Shaping a minibinder against a DUF6922 domain-containing protein

The starting design is an 89-residue minibinder that lays its strands against the helices and loops of a DUF6922 domain-containing protein from Bacteroidota. All structures and outcomes here are computed predictions, untested at the bench.

Target sequence: MLFDDWKDKDPLEVSPTLLWDYDLSTFDWEKGKVIVVQRIVERGWDNDFYAAMQLYGGLEAFIEIVKQVPYLNERDMNFVSKAFQIDLNDLQCYKNKQYREQLLNS

Starting design: MEVLDSDVFEVTLKSGSKYSIFIMLFKDDETGKHYLDLIIQSKDSDFFIKVRYDIDKKEPIPELGFEVDKDDSVEEVKKKVVKWLEENL

Predicted starting complex, target first:
Amino acid sequence: MLFDDWKDKDPLEVSPTLLWDYDLSTFDWEKGKVIVVQRIVERGWDNDFYAAMQLYGGLEAFIEIVKQVPYLNERDMNFVSKAFQIDLNDLQCYKNKQYREQLLNS
Amino acid sequence: MEVLDSDVFEVTLKSGSKYSIFIMLFKDDETGKHYLDLIIQSKDSDFFIKVRYDIDKKEPIPELGFEVDKDDSVEEVKKKVVKWLEENL
């Protein structure tokens, strides 16, 4: 599994450039965890994944946050599904995509 | 999009270095174009590659210098990746 050695890494921080539009001195990392994880999936590097796993309590906790992300483009959606072995039907972003498609076809 | 094949696996090089590798081959249903998503992650160093590659360009992957064919399976891509790792790392 990608990043499953997260416990072996020295302390890391999520790259501030992923959150350029926020004032990080006042940012609530717990309330914003879904935004943080979405940005990491979209534009993050290896250290960003590790940092989020350290911050939010590990690989399994990270996966649970990924499930809550409301939008990913189709490529990133399938990436998290295949790389972390998440059923598409457990992803909120996939459910949202299907709902929008149903509305357009109704 | 249609995911044609995918795998996530580990490899240990002759040097003893360990890597986790993600491969996803997929097709855009609207255009028929073929794509590769590839991640190579070292377990022993800071080495990390994230490649999003258009197979239909028929050019070597800039980061790696080898080409992937639209008819390649994940196993064929895996062989190319492992060969590159052994030769360059």

On one side, binder M1, V3, S6, F22, M24, F26, D37 and R52 face the target helix carrying E74, R75, N78, F79 and K82. On the other, binder Q41, K43 and F48 meet a patch that includes target F3, D4, D5, W45, D46 and Y50. Binder I39 spans the two, touching target L2 and F79. Every replacement is in the binder, and each mutant is made from the best design so far.

Q: In E10Q+K43I, the strand 1 glutamate being replaced lies near target D4, and the loop lysine forms salt bridges with target D4 and D5. Is the pair tolerated without loss of predicted affinity?

A: No, predicted affinity falls sharply. The mutant has no reliable placement on the target. Losing the salt bridges may outweigh any relief of repulsion between acids, but the two effects cannot be separated.

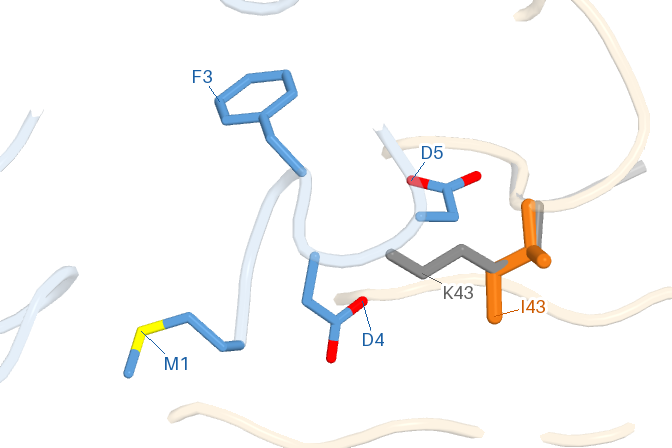
K43I laid onto the earlier pose near target M1, F3, D4 and D5, with the old side chain gray, the new one orange and target residues blue. Only one of the repeated predictions is pictured each time, with dashes for its possible hydrogen bonds; the description keeps to bonds found in a majority of the models.

Q: M24Q+F26Y changes strand 2, where the methionine rests against target N78 and the phenylalanine against target R75. Would you keep this mutant or drop it?

A: Keep it; predicted binding improves, and both replacements carry forward. Binder Q24 hydrogen-bonds to target N78 and the R75 backbone, while binder Y26 retains the ring contact. An amide plausibly suits this polar surface better than methionine, though the tyrosine may contribute too.

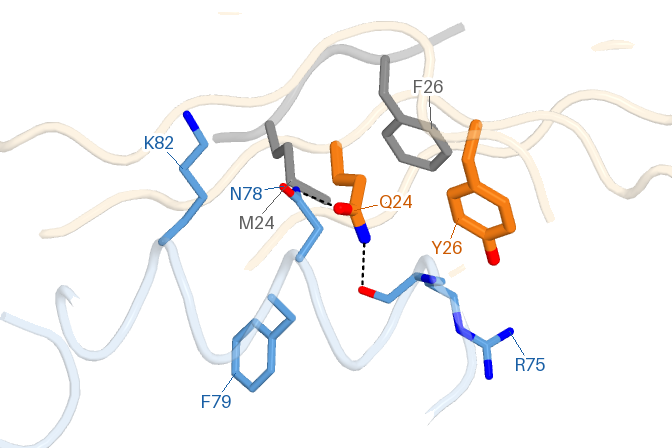
M24Q+F26Y beside target R75, N78, F79 and K82.

Q: E10L+F48V replaces a glutamate now hydrogen-bonded to the target M1 backbone and a strand 4 ring touching target F3, W45 and D46. Is it predicted to bind more tightly than the best design so far?

A: No; modelled binding is much weaker. No dependable binding arrangement emerges. Leucine cannot make the side-chain hydrogen bond, and valine may be too small to cover the aromatic patch.

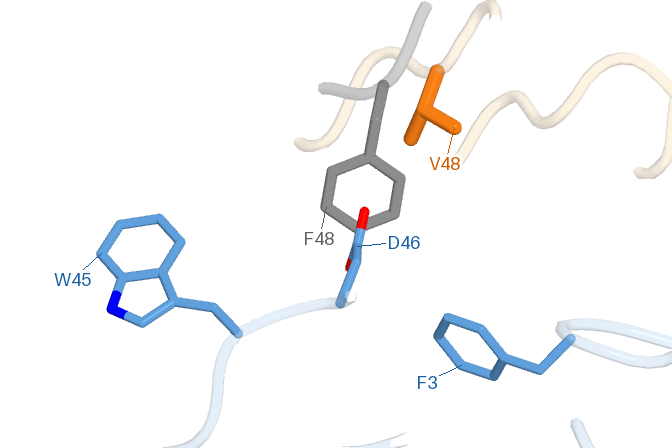
F48V beside target F3, W45 and D46.

Q: E10I+Y26Q replaces that same glutamate and the tyrosine lying against target R75. Does predicted affinity survive?

A: No, much of the predicted affinity is lost. Binder I10 only grazes target M1. Binder Q26 still meets target R75, but binder Q24 no longer nestles against that arginine. The missing hydrogen bond, the missing ring or both could be responsible.

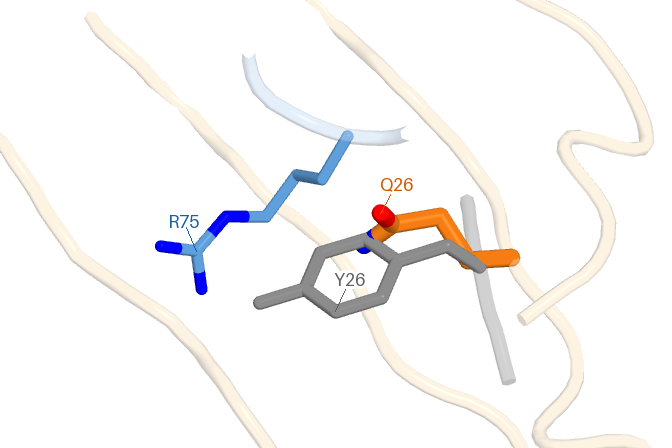
Y26Q beside target R75.

Q: M1D+E2K+R52D+I55L alters the binder's tip, where M1 brushes target E74 and R75 and binder E2 brushes target E74. Binder R52, on strand 4, presses against the like-charged target R75, while binder I55, in a loop, has no lasting contact. Keep it or drop it?

A: Keep it; computed binding improves, making this the best design so far. Binder D1 and D52 form salt bridges with target R75, and binder Y26 gains a hydrogen bond to it. Binder K2 and L55 remain peripheral. Turning repulsion into attraction is the likeliest explanation, although no replacement is tested alone.

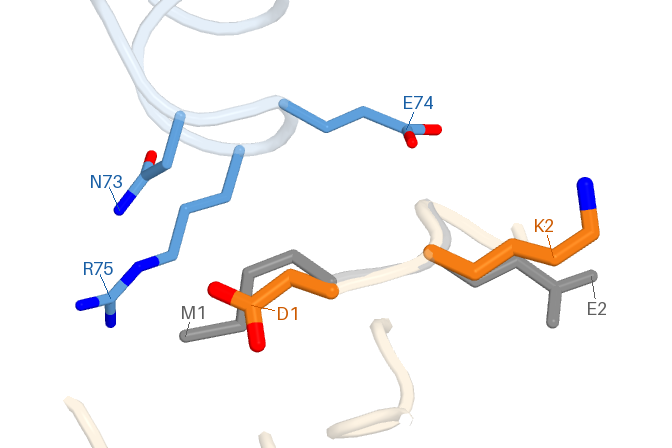
M1D+E2K beside target N73, E74 and R75.

Q: V8I+Q41R replaces a strand 1 valine touching target K82 and a strand 3 glutamine that lies against target L2 and F3, hydrogen-bonding to target Y50 and the F3 backbone. Should we expect tighter binding?

A: No; predicted binding is far weaker. Binder I8 keeps its contact. Binder R41 gains a salt bridge with target D5 but loses the backbone bond, and binder E10 loses its bond to target M1. A long, charged side chain may fit poorly beside these hydrophobic residues.

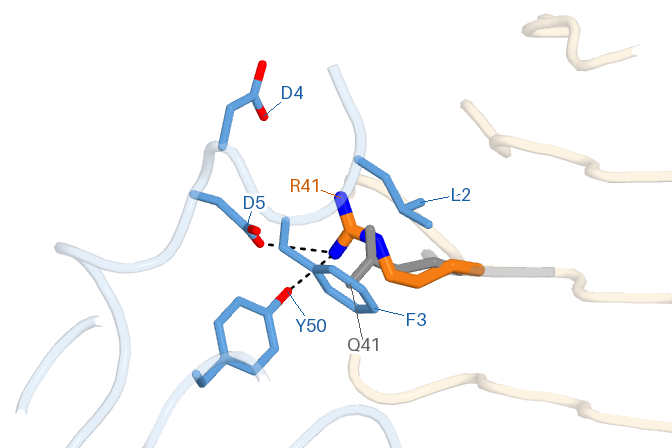
Q41R beside target L2, F3, D4, D5 and Y50.

Q: D1H+Y26F+F48E+D52H replaces the aspartates and tyrosine bonded to target R75, plus the ring against target F3, W45 and D46. Is it tolerated without loss of modelled affinity?

A: No, modelled affinity drops. Binder H1 and F26 touch target R75 and binder H52 hydrogen-bonds to it, but the salt bridges are gone. Binder E48 leaves the aromatics and sits by the like-charged target D46. Both sides probably suffer, despite a new salt bridge from binder K50 to that aspartate.

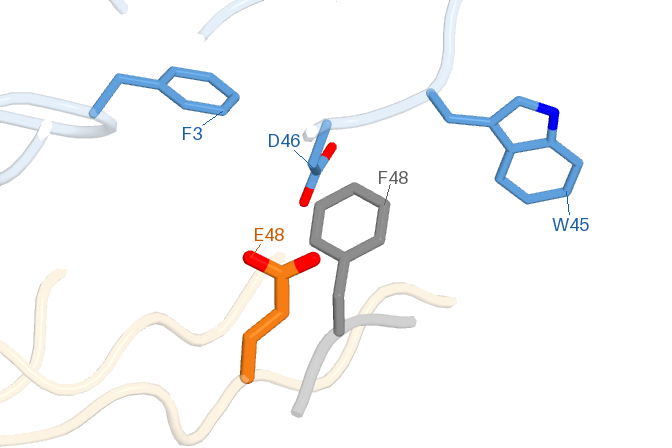
F48E beside target F3, W45 and D46.

Q: K43R+D52N replaces the lysine bonded to target D4 and the M1 backbone, and the aspartate paired with target R75. Is this one to keep or drop?

A: Drop it; predicted binding suffers. Binder R43 pairs with target D4 and D5 but gives up the backbone bond. Binder N52 hardly reaches target R75, and binder D1 loses its salt bridge too, suggesting that a neutral amide cannot stand in for the acid.

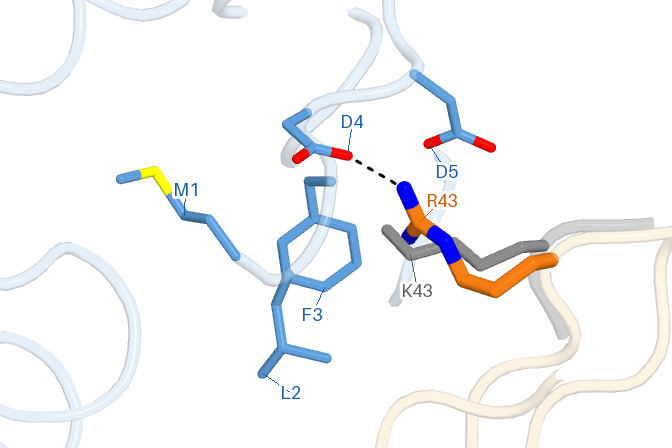
K43R beside target M1, L2, F3, D4 and D5.

Q: S45D+K50R changes a loop serine grazing target K9 and a strand 4 lysine that touches target W45 and hydrogen-bonds to the target G44 backbone. Does computed binding tighten?

A: No; computed binding weakens. Binder D45 finds no steady partner, binder R50 only skims target G44 and F79, and binder F48 loses contact with target W45. Arginine keeps the charge, but its broader tip may not fit where lysine does.

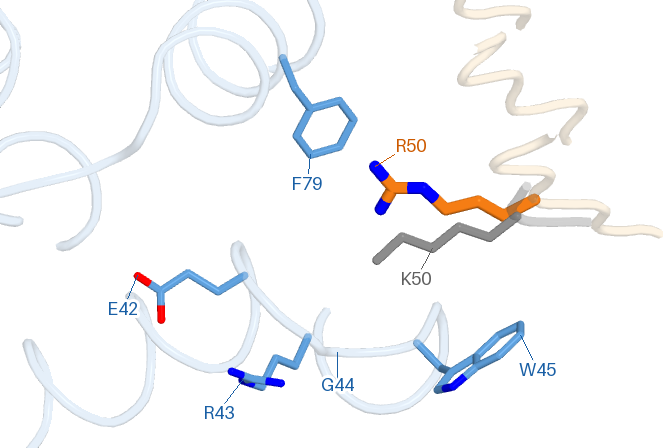
K50R beside target E42, R43, G44, W45 and F79.

Q: Q41V+S42R+F48Y+K50N replaces the glutamine bonded to target F3 and Y50, a strand 3 serine brushing target D5, the ring on the aromatic patch and the lysine bonded to target G44. Is predicted affinity preserved?

A: Yes, predicted affinity is about unchanged, so the best design so far stays. Binder V41 still touches target L2 and F3, binder Y48 keeps the ring's contacts, and binder N50 touches target W45. The lost hydrogen bonds seem dispensable, unless other changes compensate.

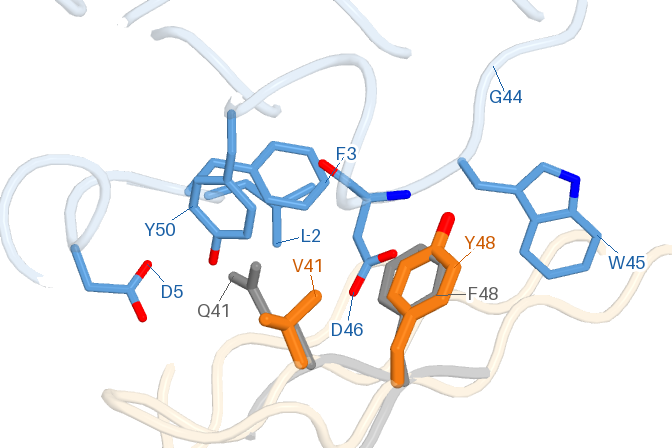
F48Y+Q41V beside target L2, F3, D5, G44, W45, D46 and Y50.

Q: E10K+Q24R+D37E+D52N replaces the glutamate bonded to target M1, the glutamine bonded to target R75 and N78, a strand 3 aspartate at the edge of target R75 and the aspartate paired with it. Would you keep or drop it?

A: Drop it; expected binding suffers badly. Its position on the target is too uncertain to read contacts. Removing an acid while adding an arginine near target R75 plausibly brings back repulsion.

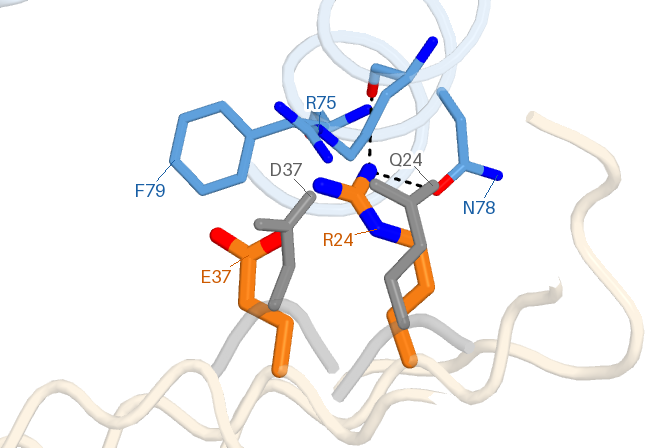
Q24R+D37E beside target R75, N78 and F79.

Q: Q41Y alone replaces the glutamine that meets target L2, F3 and Y50. Is it predicted to bind more tightly than the best design so far?

A: No; predicted binding is weaker. Tyrosine keeps the contacts with target L2 and F3, including the backbone bond, but not the bond to target Y50. Binder E10 and S20 lose their holds on target M1 and L2, so the bulky ring may disturb its surroundings.

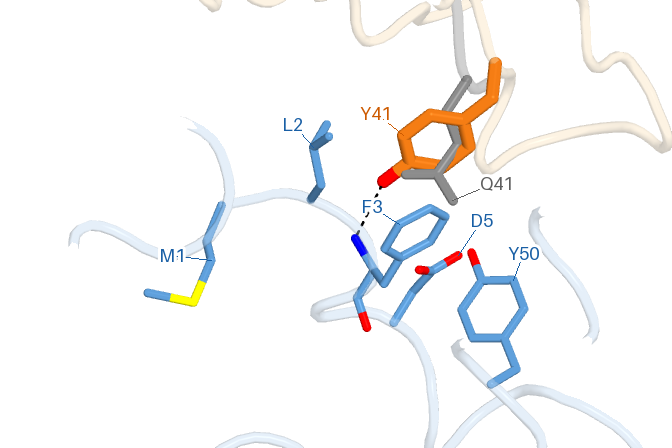
Q41Y beside target M1, L2, F3, D5 and Y50.

Q: D1E+I39M+Q41Y+K50Q combines that tyrosine with replacements of the aspartate paired with target R75, the strand 3 isoleucine against target F79 and the lysine at target G44 and W45. Is the combination predicted to be tolerated?

A: Yes, computed affinity is essentially unchanged, and nothing carries forward. Binder E1 keeps the salt bridge and reaches target N73, binder M39 stays against target F79, and binder Q50 disengages. Something here apparently offsets the tyrosine's cost, but the contacts do not identify it.

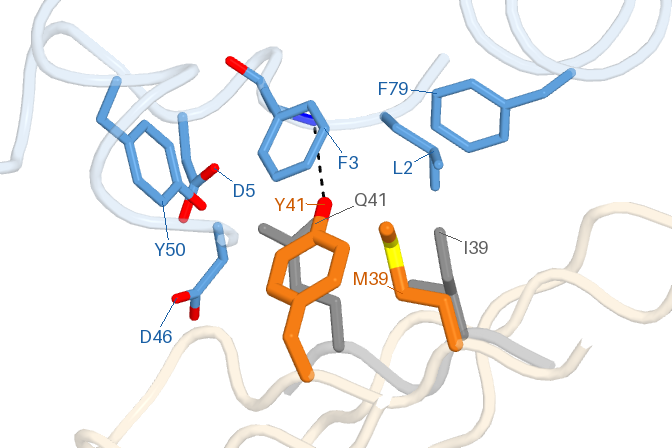
Q41Y+I39M beside target L2, F3, D5, D46, Y50 and F79.

Q: D1T+D52A puts neutral residues in place of the aspartates paired with target R75. Keep it or drop it?

A: Drop it; modelled binding suffers. Binder T1 touches target E74 and R75, while binder A52 scarcely reaches the arginine. Simple contact seems a poor substitute for complementary charge.

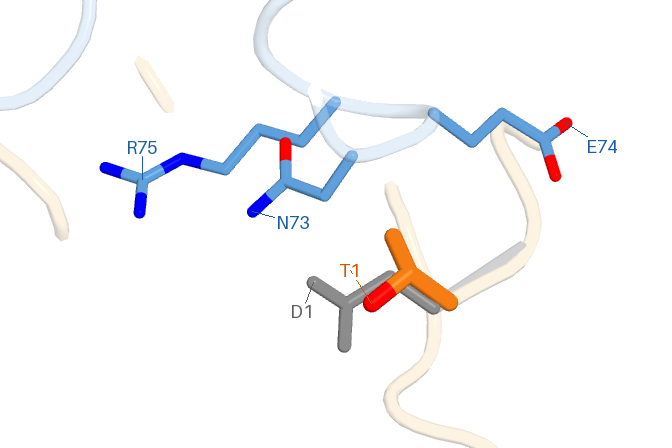
D1T beside target N73, E74 and R75.

Q: Q41L puts leucine where glutamine touches target L2 and hydrogen-bonds to target F3 and Y50. Is tighter binding predicted?

A: Yes, it is predicted to bind more tightly, and the leucine carries forward. Binder L41 simply rests against target F3, with no hydrogen bonds, so added contacts do not explain the gain. Perhaps a medium-sized hydrophobic side chain is cheaper to bury than an amide and easier to fit than tyrosine.

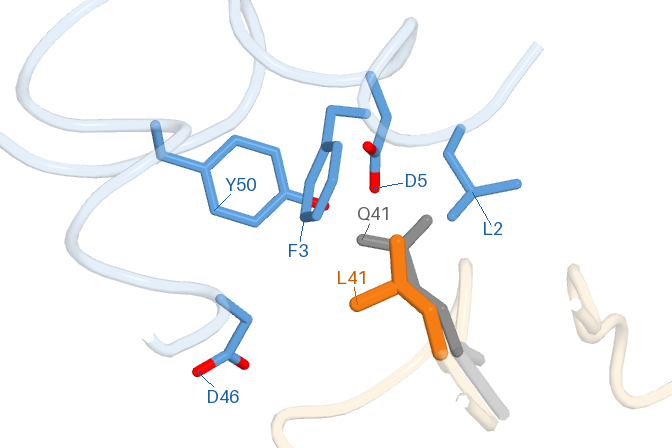
Q41L beside target L2, F3, D5, D46 and Y50.

Q: V3Y+S6Q+E10Y+K50L mostly changes strand 1. The valine touches target E74, R75 and N78, the serine hydrogen-bonds to target N78 and K82, the glutamate lies near target D4, and the lysine bonds to target G44. Does predicted affinity hold up?

A: No, predicted affinity drops steeply. The binder sits differently, with its Y3 on target Q85, its Q6 on target L2, its Y10 on target W45 and D46, and its L50 grazing target N78. The larger strand 1 side chains may not fit the earlier arrangement.

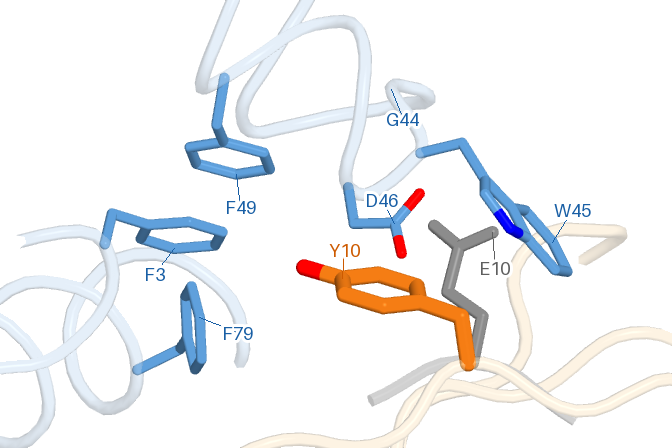
E10Y, with the earlier binder laid onto the mutant's pose, beside target F3, G44, W45, D46, F49 and F79.

Q: K18R+D37Y+K58G+L89Q replaces the aspartate at the edge of target R75, along with a strand 2 lysine and two loop residues that lack lasting target contacts. Would you keep it or drop it?

A: Keep it; predicted binding improves. Binder Y37 lies against target R75 and F79, and binder Q24 settles against target N78, although binder D1 loses its salt bridge. The other replacements remain out of contact, so the tyrosine is the likeliest contributor, though it is not tested alone.

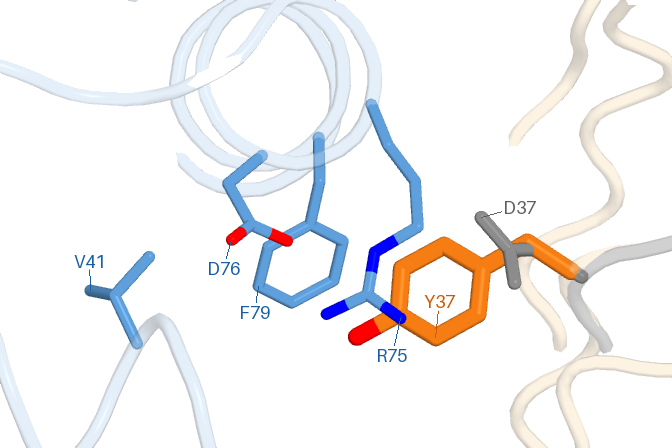
D37Y beside target V41, R75, D76 and F79.

This last mutant is the best overall, with a confidently modelled interface and far better predicted binding than the start. It carries M1D+E2K+K18R+M24Q+F26Y+D37Y+Q41L+R52D+I55L+K58G+L89Q.

Final design: DKVLDSDVFEVTLKSGSRYSIFIQLYKDDETGKHYLYLIILSKDSDFFIKVDYDLDKGEPIPELGFEVDKDDSVEEVKKKVVKWLEENQ

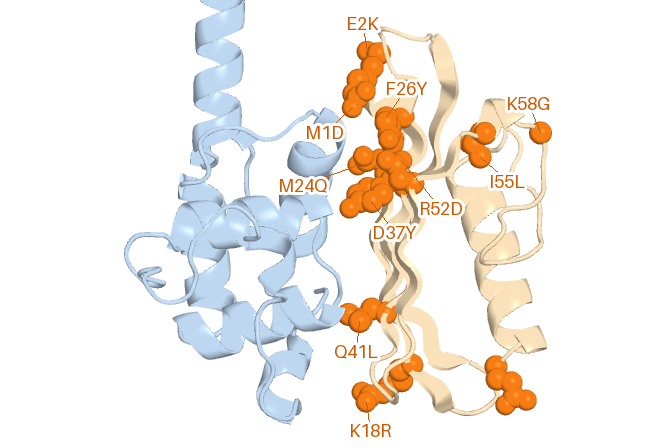
The final complex, with the target pale blue, the binder pale orange and side chains that differ from the start as orange spheres.

Along the target helix, the predictions favor surrounding target R75 with an acid at binder position 52 and tyrosines at 26 and 37. A glutamine at binder position 24 supplies hydrogen bonds to target N78 and the R75 backbone, while hydrophobic binder F22 and I39 cover target F79. The case for an acid at binder position 1 is weaker, since its salt bridge does not persist.

At the other patch, the clearest predicted preference is leucine at binder position 41, against target F3. The predictions also favor an aromatic ring at binder position 48, against target W45, and lysine at 43, facing target D4. Binder E10 seems worth retaining despite its like-charged neighbor: every mutant replacing it fares far worse, though each has other changes too.

The predictions argue against neutral or positive residues at binder position 52, arginine or tyrosine at 41, small or acidic residues at 48, and several bulky additions to strand 1 at once. Apart from leucine and tyrosine at 41, these preferences are inferred from replacements made in groups.